Q: What chemical problem does this site on a Bacillaceae mycothiol acetyltransferase pose?

A: It mixes aromatic and aliphatic side chains with charged and polar ones across helices, strands and loops. A binder has to cover the greasy patches while offering partners to polar groups that it takes out of water.

Q: Here is the target: MNYHVRLAEETDIGAVQRIVCQSWHDTYEGIIPRSIQDAFLNKSYSNQTMLQRIELSSLYVVESDKRIEGFANFSRVSEKGISTLYAIYLYPDTQGNGMGTALLEYGIEDLKPAFIQLNVEKENAKGMAFYKARGFKIISEFTEDLSGHTLHTCTMELEVNRSSN

And here is the starting minibinder, 77 residues long: MKLTKEEFLKILLRRLARRYLNIEISDEEVEKFMELLNSDGEEELLDAFLDFAEKYGVSFEDAFMVFVRLRRAKEQQ

Folding the sequences together gives this model.
């Protein structure tokens, strides 16, 4: 399958919204009520918010001959050289095709950060495996024991190893 | 020291905001979130967290996780 990564444009907003909606449905069905999922998606990926993601952050899409297959959203690079990976989503049927890696690598080349950081739940085995395979390492863990429930989030970081001196 | 349910939830909110969002949340903001938390308007509480994330330039995804954790803590009290 031929695909390429590029910056998102305004005409991509609908595709990004569809991807994140389907990905949340597949991930959170039976875990988070559909009405709460929709409330988050409607605000966080509204048309107005999508324009802000395009203008105020870096939003990349991966496009095949048929459609937009996925996206990644990075913060701007901070004064310390850190970019936060806010989101990376692919249609479920395209996982394992290298598109997630292509999104990450494109963002690294475009933003030229010294580090990429993200938060991920420790119980998200697929996400943890994806990030570890690409060289992310756990740099801190936060565990909160709330009345017998343990919340366990990892901050992961990739040190970007640029090939030039 | 014995804390009320509300005092406990305020401390937790400040701790969650510091840990996940890297923000020292103001007293006014804490009171706003607590008022919404005590209502039956769960979607309004979520919207307030997402407005907060937009205001401070932090990820909506991290703000959502703070919302989920705070709601779970209230339900368990």
């Amino acid at each position: 399958m031929n695909y390429h990564v590029r910056l998102a444009e305004e005409t991509d907003i609908g595709a990004v919204q569809r991807i994140v909606c389907q990905s949340w449905h597949d991930t959170y069905e039976g875990i988070i009520p559909r009405s709460i999922q929709d409330a988050f998606l409607n605000k966080s990926y509204s048309n107005q918010t999508m324009l802000q993601r395009i203008e105020l952050s870096s939003l990349y899409v991966v496009e095949s001959d048929k459609r937009i297959e996925g996206f990644a959203n990075f913060s701007r690079v901070s004064e310390k050289g850190i970019s936060t990976l806010y989101a990376i989503y692919l249609y479920p049927d395209t996982q394992g095709n290298g598109m997630g890696t292509a999104l990450l690598e494109y963002g690294i080349e475009d933003l030229k950060p010294a580090f990429i950081q993200l938060n991920v739940e420790k119980e998200n085995a697929k996400g943890m495996a994806f990030y570890k395979a690409r060289g992310f390492k756990i740099i801190s863990e936060f565990t909160e024991d709330l009345s017998g429930h343990t919340l366990h989030t990892c901050t992961m970081e990739l040190e970007v190893n640029r090939s030039s001196n | 020291m014995k804390l009320t349910k509300e005092e406990f939830l305020k401390i937790l909110l400040r701790r969650l905001a510091r840990r996940y969002l890297n923000i020292e949340i103001s007293d006014e903001e804490v009171e706003k979130f607590m008022e919404l938390l005590n209502s039956d308007g769960e979607e309004e509480l979520l919207d307030a967290f997402l407005d907060f994330a937009e205001k401070y330039g932090v990820s909506f995804e991290d703000a959502f996780m703070v919302f989920v954790r705070l709601r779970r803590a209230k339900e368990q009290q």

How are its variants judged?

A: Each is compared with the parent sequence, the best design up to that point. All structures and binding outcomes here are computed, not measured.

Q: Which direction does predicted affinity move with the binder swap Asp62Ser?

A: Nowhere much, so the parent sequence stays. Asp62, in helix 4, hydrogen-bonds to the target's Asn119, while serine finds no lasting partner. Other contacts shift around the target's Ser35 and Ile36, perhaps offsetting that loss.

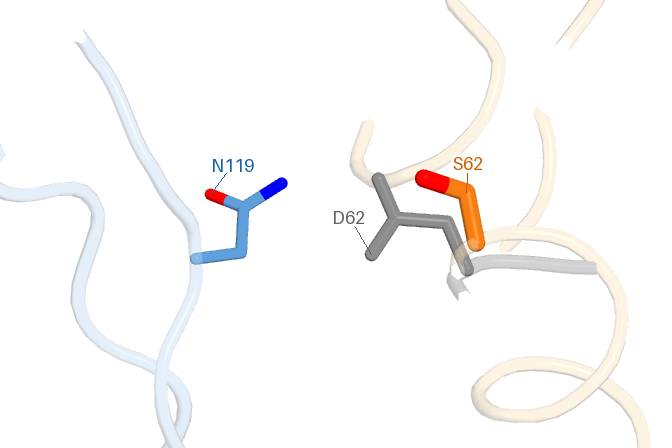
Asp62Ser beside the target's Asn119, with the old side chain gray, the new one orange and target residues blue. Dashes in these pictures mark polar contacts in a single prediction; the discussion ignores those that don't recur across predictions.

Q: Should Phe64Tyr + Phe67Met be considered a gain-of-binding variant?

A: No, it is predicted to lose binding and is set aside. In helix 4, Phe64 nestles among the target's Trp24, Ile32, Ile36 and Phe40, and Phe67 grazes that same Ile36. The variant cannot be placed reliably. A hydroxyl may be unwelcome in so greasy a patch, but neither swap can be blamed separately.

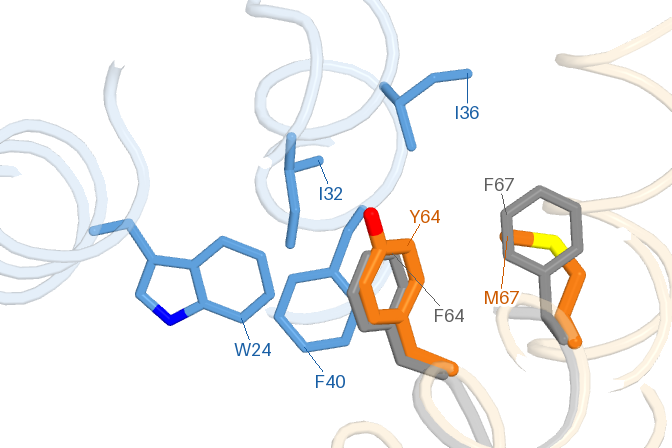
Phe64Tyr + Phe67Met laid onto the earlier pose, with the target's Trp24, Ile32, Ile36 and Phe40.

Q: Is Glu43Asp + Phe67Leu expected to bind more tightly than the parent sequence?

A: No; predicted binding is weaker, and both swaps are dropped. Glu43, in helix 3, rests against the target's Ala39, and Phe67 skims the target's Ile36. Both replacements are smaller and might fall short, but with no trustworthy pose that remains a guess.

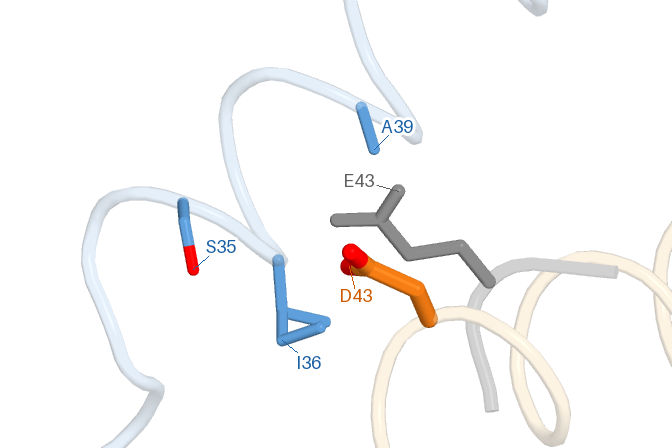
Glu43Asp with the target's Ser35, Ile36 and Ala39.

Q: Which way does affinity go with Asp47Met + Arg71Tyr?

A: Upward, by prediction, and both swaps enter the parent sequence. Asp47, in helix 3, hardly reaches the target's Lys43, whereas methionine lies against it, plausibly along the lysine's hydrocarbon stem. Position 71, in helix 4, has no persistent target contact before or after. Since the swaps arrive together, the credit cannot be divided.

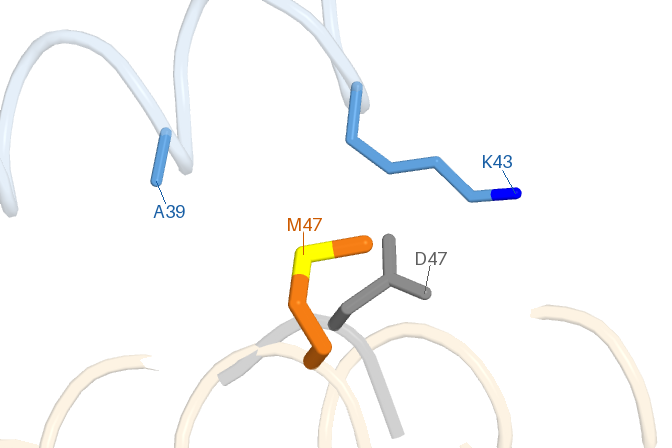
Asp47Met with the target's Ala39 and Lys43.

Q: Does Phe60Pro count as a gain of binding?

A: No, it loses modelled binding and is not kept. Phe60, at the start of helix 4, spreads across the target's Phe40, Lys43, Ser44 and Thr49. Proline retains only Ser44, so the smaller covered surface is the likely cost.

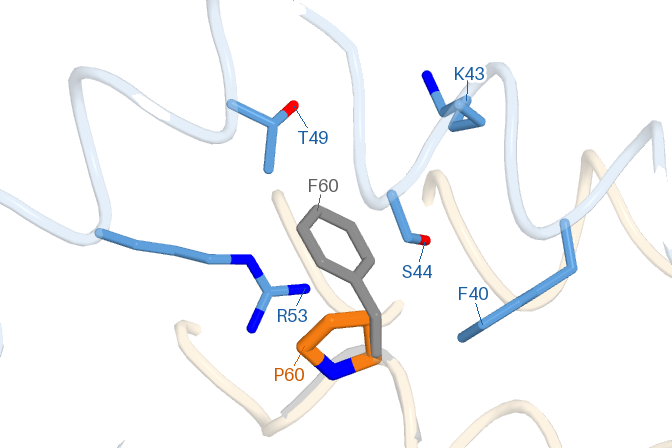
Phe60Pro with the target's Phe40, Lys43, Ser44, Thr49 and Arg53.

Q: Does Arg19Phe + Phe60Pro bind more tightly than the parent sequence?

A: No, predicted binding is essentially unchanged, and neither swap is adopted. Arg19, in helix 1, hydrogen-bonds to the target's Ser140 and leans on its Phe142. Phenylalanine gives up that bond but covers the target's Glu141, Phe142 and Thr153, while Pro60 makes only glancing contacts. Because Phe60Pro alone fares worse, Phe19 appears to compensate.

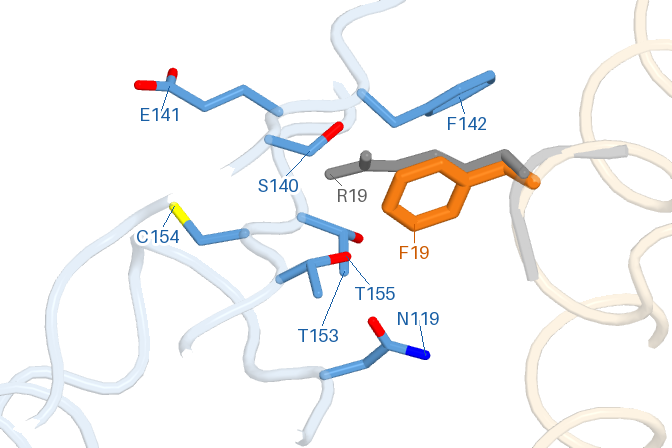
Arg19Phe with the target's Ser140, Glu141, Phe142 and Thr153.

Q: Where does Arg19Tyr take the affinity?

A: Upward in the predictions, so Tyr19 is carried forward. In place of arginine's bond to the target's Ser140, its ring lies on the target's strand residues Glu141, Phe142 and Thr153, and it hydrogen-bonds to both backbone and side chain of nearby Thr155. A flat ring with a polar tip seems well matched to this surface.

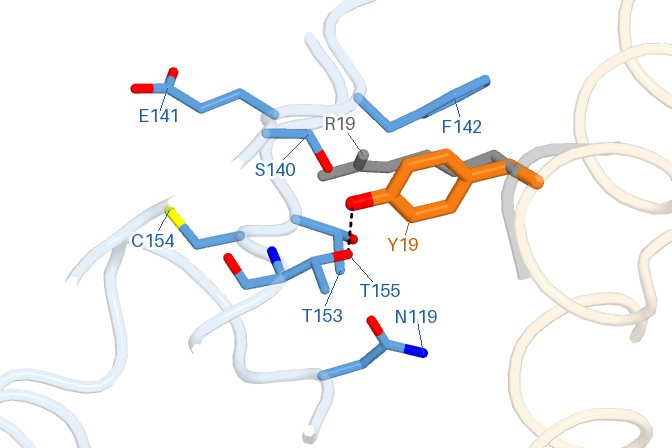
Arg19Tyr with the target's Ser140, Glu141, Phe142, Thr153 and Thr155.

Q: With Tyr19 in place, is Phe60Pro a gain-of-binding variant?

A: No, it is computed to lose binding, and Phe60 stays. The ring's broad footprint again shrinks to the target's Ser44. The binder's Glu54 also loses its salt bridge to the target's Lys43.

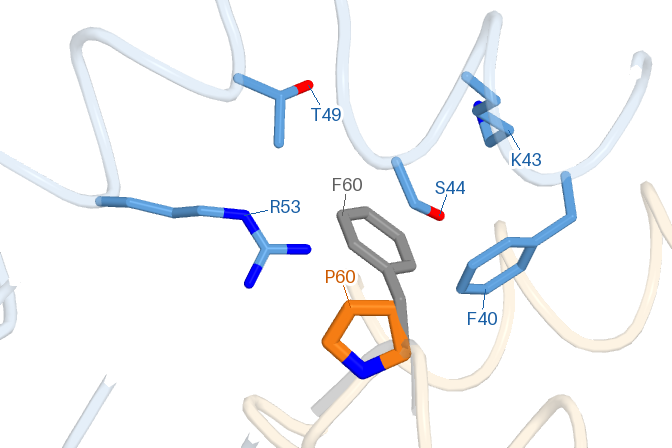
Phe60Pro with the target's Phe40, Lys43, Ser44, Thr49 and Arg53.

Q: Does Phe60Asn hold the target more tightly?

A: No; predicted binding is far weaker, and the swap is discarded. Asparagine touches the target's Phe40 and hydrogen-bonds to its Ser44, but leaves Lys43 and Thr49, and the binder's Glu54 salt bridge disappears. Taken with proline, this suggests that the position needs nonpolar bulk, which a hydrogen bond does not replace.

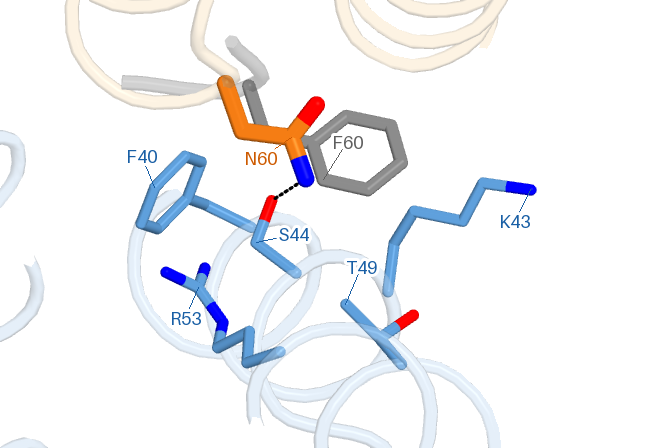
Phe60Asn with the target's Phe40, Lys43, Ser44, Thr49 and Arg53.

Q: Which direction does modelled affinity move with Phe8Gln?

A: Upward, and Gln8 joins the parent sequence. Old and new side chains in helix 1 both lie against the target's Leu146. Elsewhere, the binder's Gln76 picks up the target's Ser147, while Phe60 loses the target's Phe40. These contacts do not clearly explain the gain.

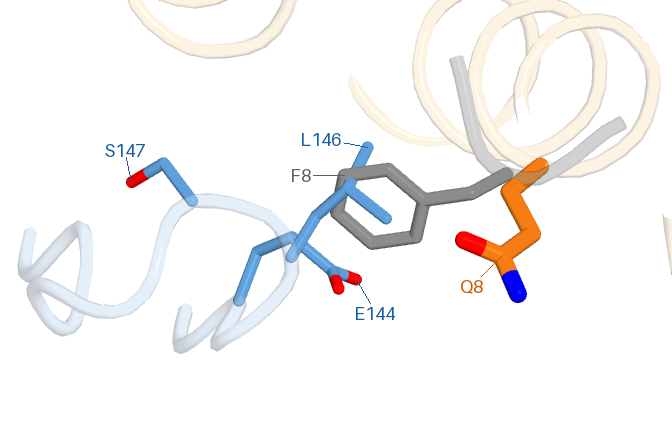
Phe8Gln with the target's Glu144, Leu146 and Ser147.

Q: Should Gln76Tyr be called a gain of binding?

A: No, it is predicted to be neutral, so Gln76 remains. Near the end of helix 4, glutamine touches the target's Ser147, and tyrosine touches its His149 instead. The binder's Gln8 also slips off the target's Leu146. It looks like an even trade along this loop.

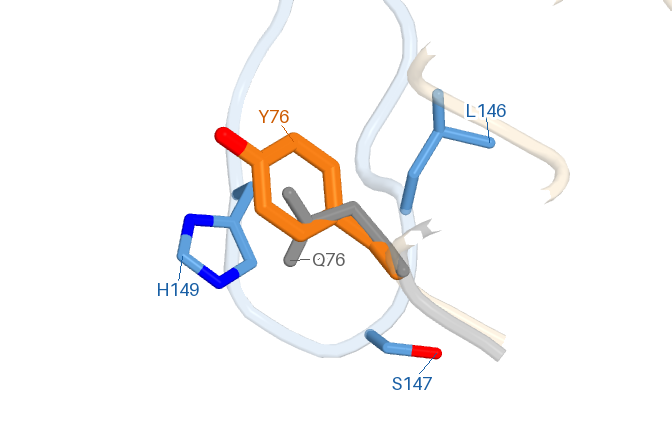
Gln76Tyr with the target's Leu146, Ser147 and His149.

Q: Is Glu54Leu a tighter binder than the parent sequence?

A: No, computed binding is about the same, and the swap is left behind. Glu54, in helix 3, forms a salt bridge with the target's Lys43, whereas leucine only brushes the target's Gln52. The bridge may be worth little, or new binder contacts with the target's Ile36, Ala39 and Leu146 may make up for it.

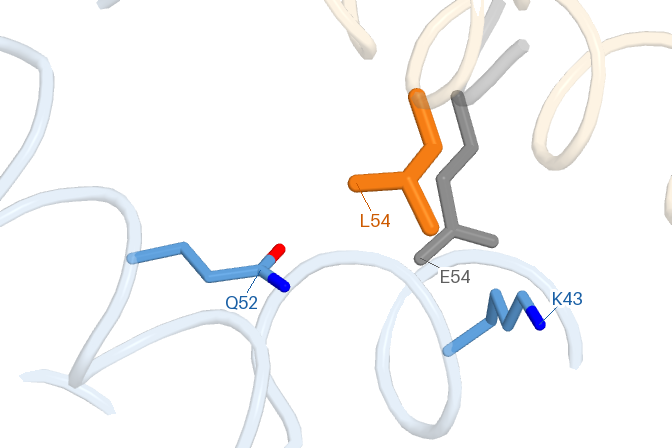
Glu54Leu with the target's Lys43 and Gln52.

Q: Which way does Glu61Asp move the affinity?

A: Sharply downward, by prediction, so Glu61 stays. From helix 4, glutamate lies on the target's Phe40, hydrogen-bonds to its Tyr45 and pairs with its Arg53. Aspartate has the same charge but is one methylene shorter, and merely grazes them. The binder's Asp62 also loses its bond to the target's Asn119. Charge without reach appears insufficient.

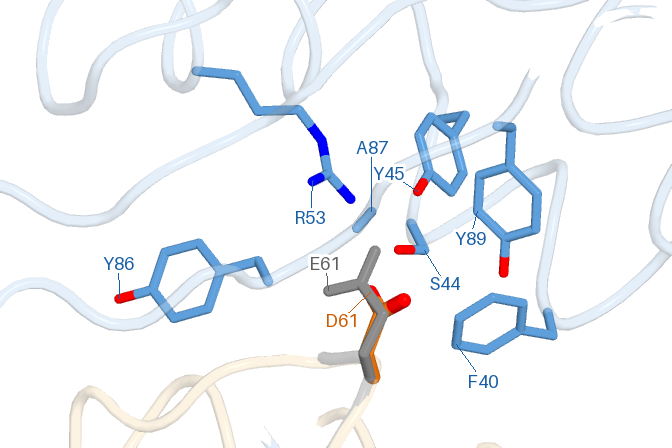
Glu61Asp with the target's Phe40, Tyr45, Arg53 and their neighbours.

Q: Should Leu50Glu be considered a gain-of-binding variant?

A: No, it loses a great deal of predicted binding and is dropped. Leu50, in helix 3, sits against the target's Phe40 and Lys43. Glutamate makes a salt bridge with that lysine but abandons the ring. The pose shifts, Tyr19 loses its bond to the target's Thr155 backbone, and the binder's Glu42 nears the target's like-charged Asp38. A charge probably disrupts this nonpolar contact.

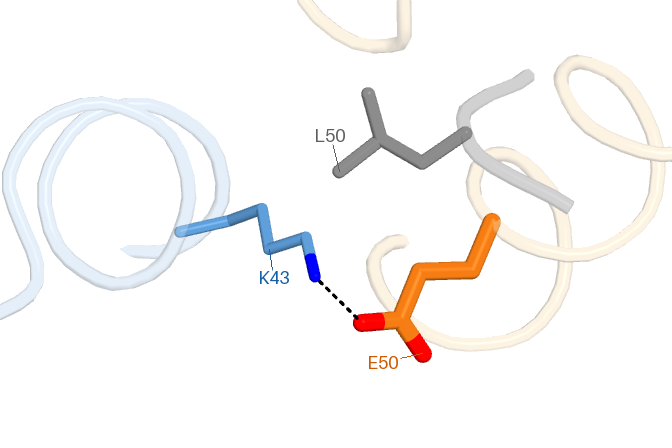
Leu50Glu with the target's Lys43, the old binder laid onto the new pose.

Q: Does Gln76Leu bind more tightly?

A: No, modelled binding is essentially unchanged, and the parent sequence stands. Where glutamine rests on the target's Ser147, leucine bonds to it through its own backbone and touches the target's His149. At the target's Leu146, the binder's Ala73 gains contact as Gln8 loses it. As with tyrosine, position 76 seems tolerant.

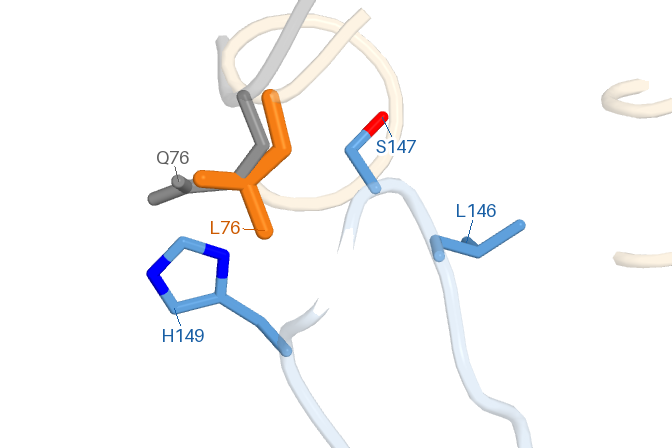
Gln76Leu with the target's Leu146, Ser147 and His149.

Q: Which direction does predicted affinity move with Val68Leu?

A: Upward, and Leu68 is kept. Valine, in helix 4, has no stable target contact, while the longer leucine just reaches the target's Ile32. The binder's Phe64 gains the target's Ile36, and its Arg69 gains the target's Phe142 and a bond to the Leu151 backbone, although Phe60 loses the target's Lys43. The benefit may come from seating the neighbours better.

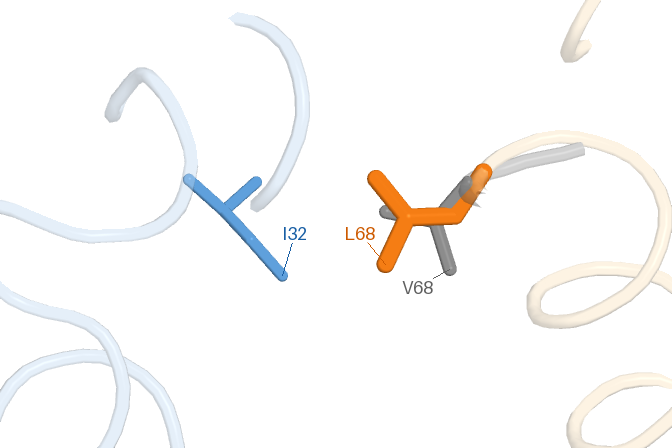
Val68Leu with the target's Ile32.

Q: Which design comes out best overall?

A: The one carrying Phe8Gln + Arg19Tyr + Asp47Met + Val68Leu + Arg71Tyr. It is predicted to bind far better than the start, with a confidently modelled interface.

Its sequence is: MKLTKEEQLKILLRRLARYYLNIEISDEEVEKFMELLNSDGEEELLMAFLDFAEKYGVSFEDAFMVFLRLYRAKEQQ

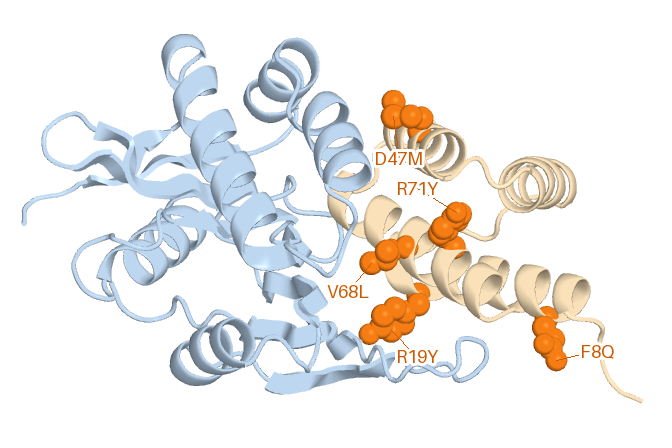
The whole final complex, with the target pale blue, the binder pale orange and side chains that differ from the start as orange spheres.

Q: What does this target want from a binder?

A: The predictions favor nonpolar cover over the target's helical face, from Ile36 to Thr49, supplied by the binder's Leu50, Phe60 and probably Phe64. They favor an acid with glutamate's reach at binder position 61, meeting the target's Tyr45 and Arg53, and a tyrosine at 19 that lies on the strands and bonds to the target's Thr155. Leu68 and Gln8 help for less obvious reasons, as does the Met47 and Tyr71 pair. Binder positions 54, 62 and 76 tolerate the swaps tried.

They disfavor replacing the ring at 60 with something small or polar, shortening the acid at 61, and placing an acid at 50, even when a new hydrogen bond or salt bridge results. Both double swaps that remove the binder's Phe67 also fare worse, though its own share is unresolved.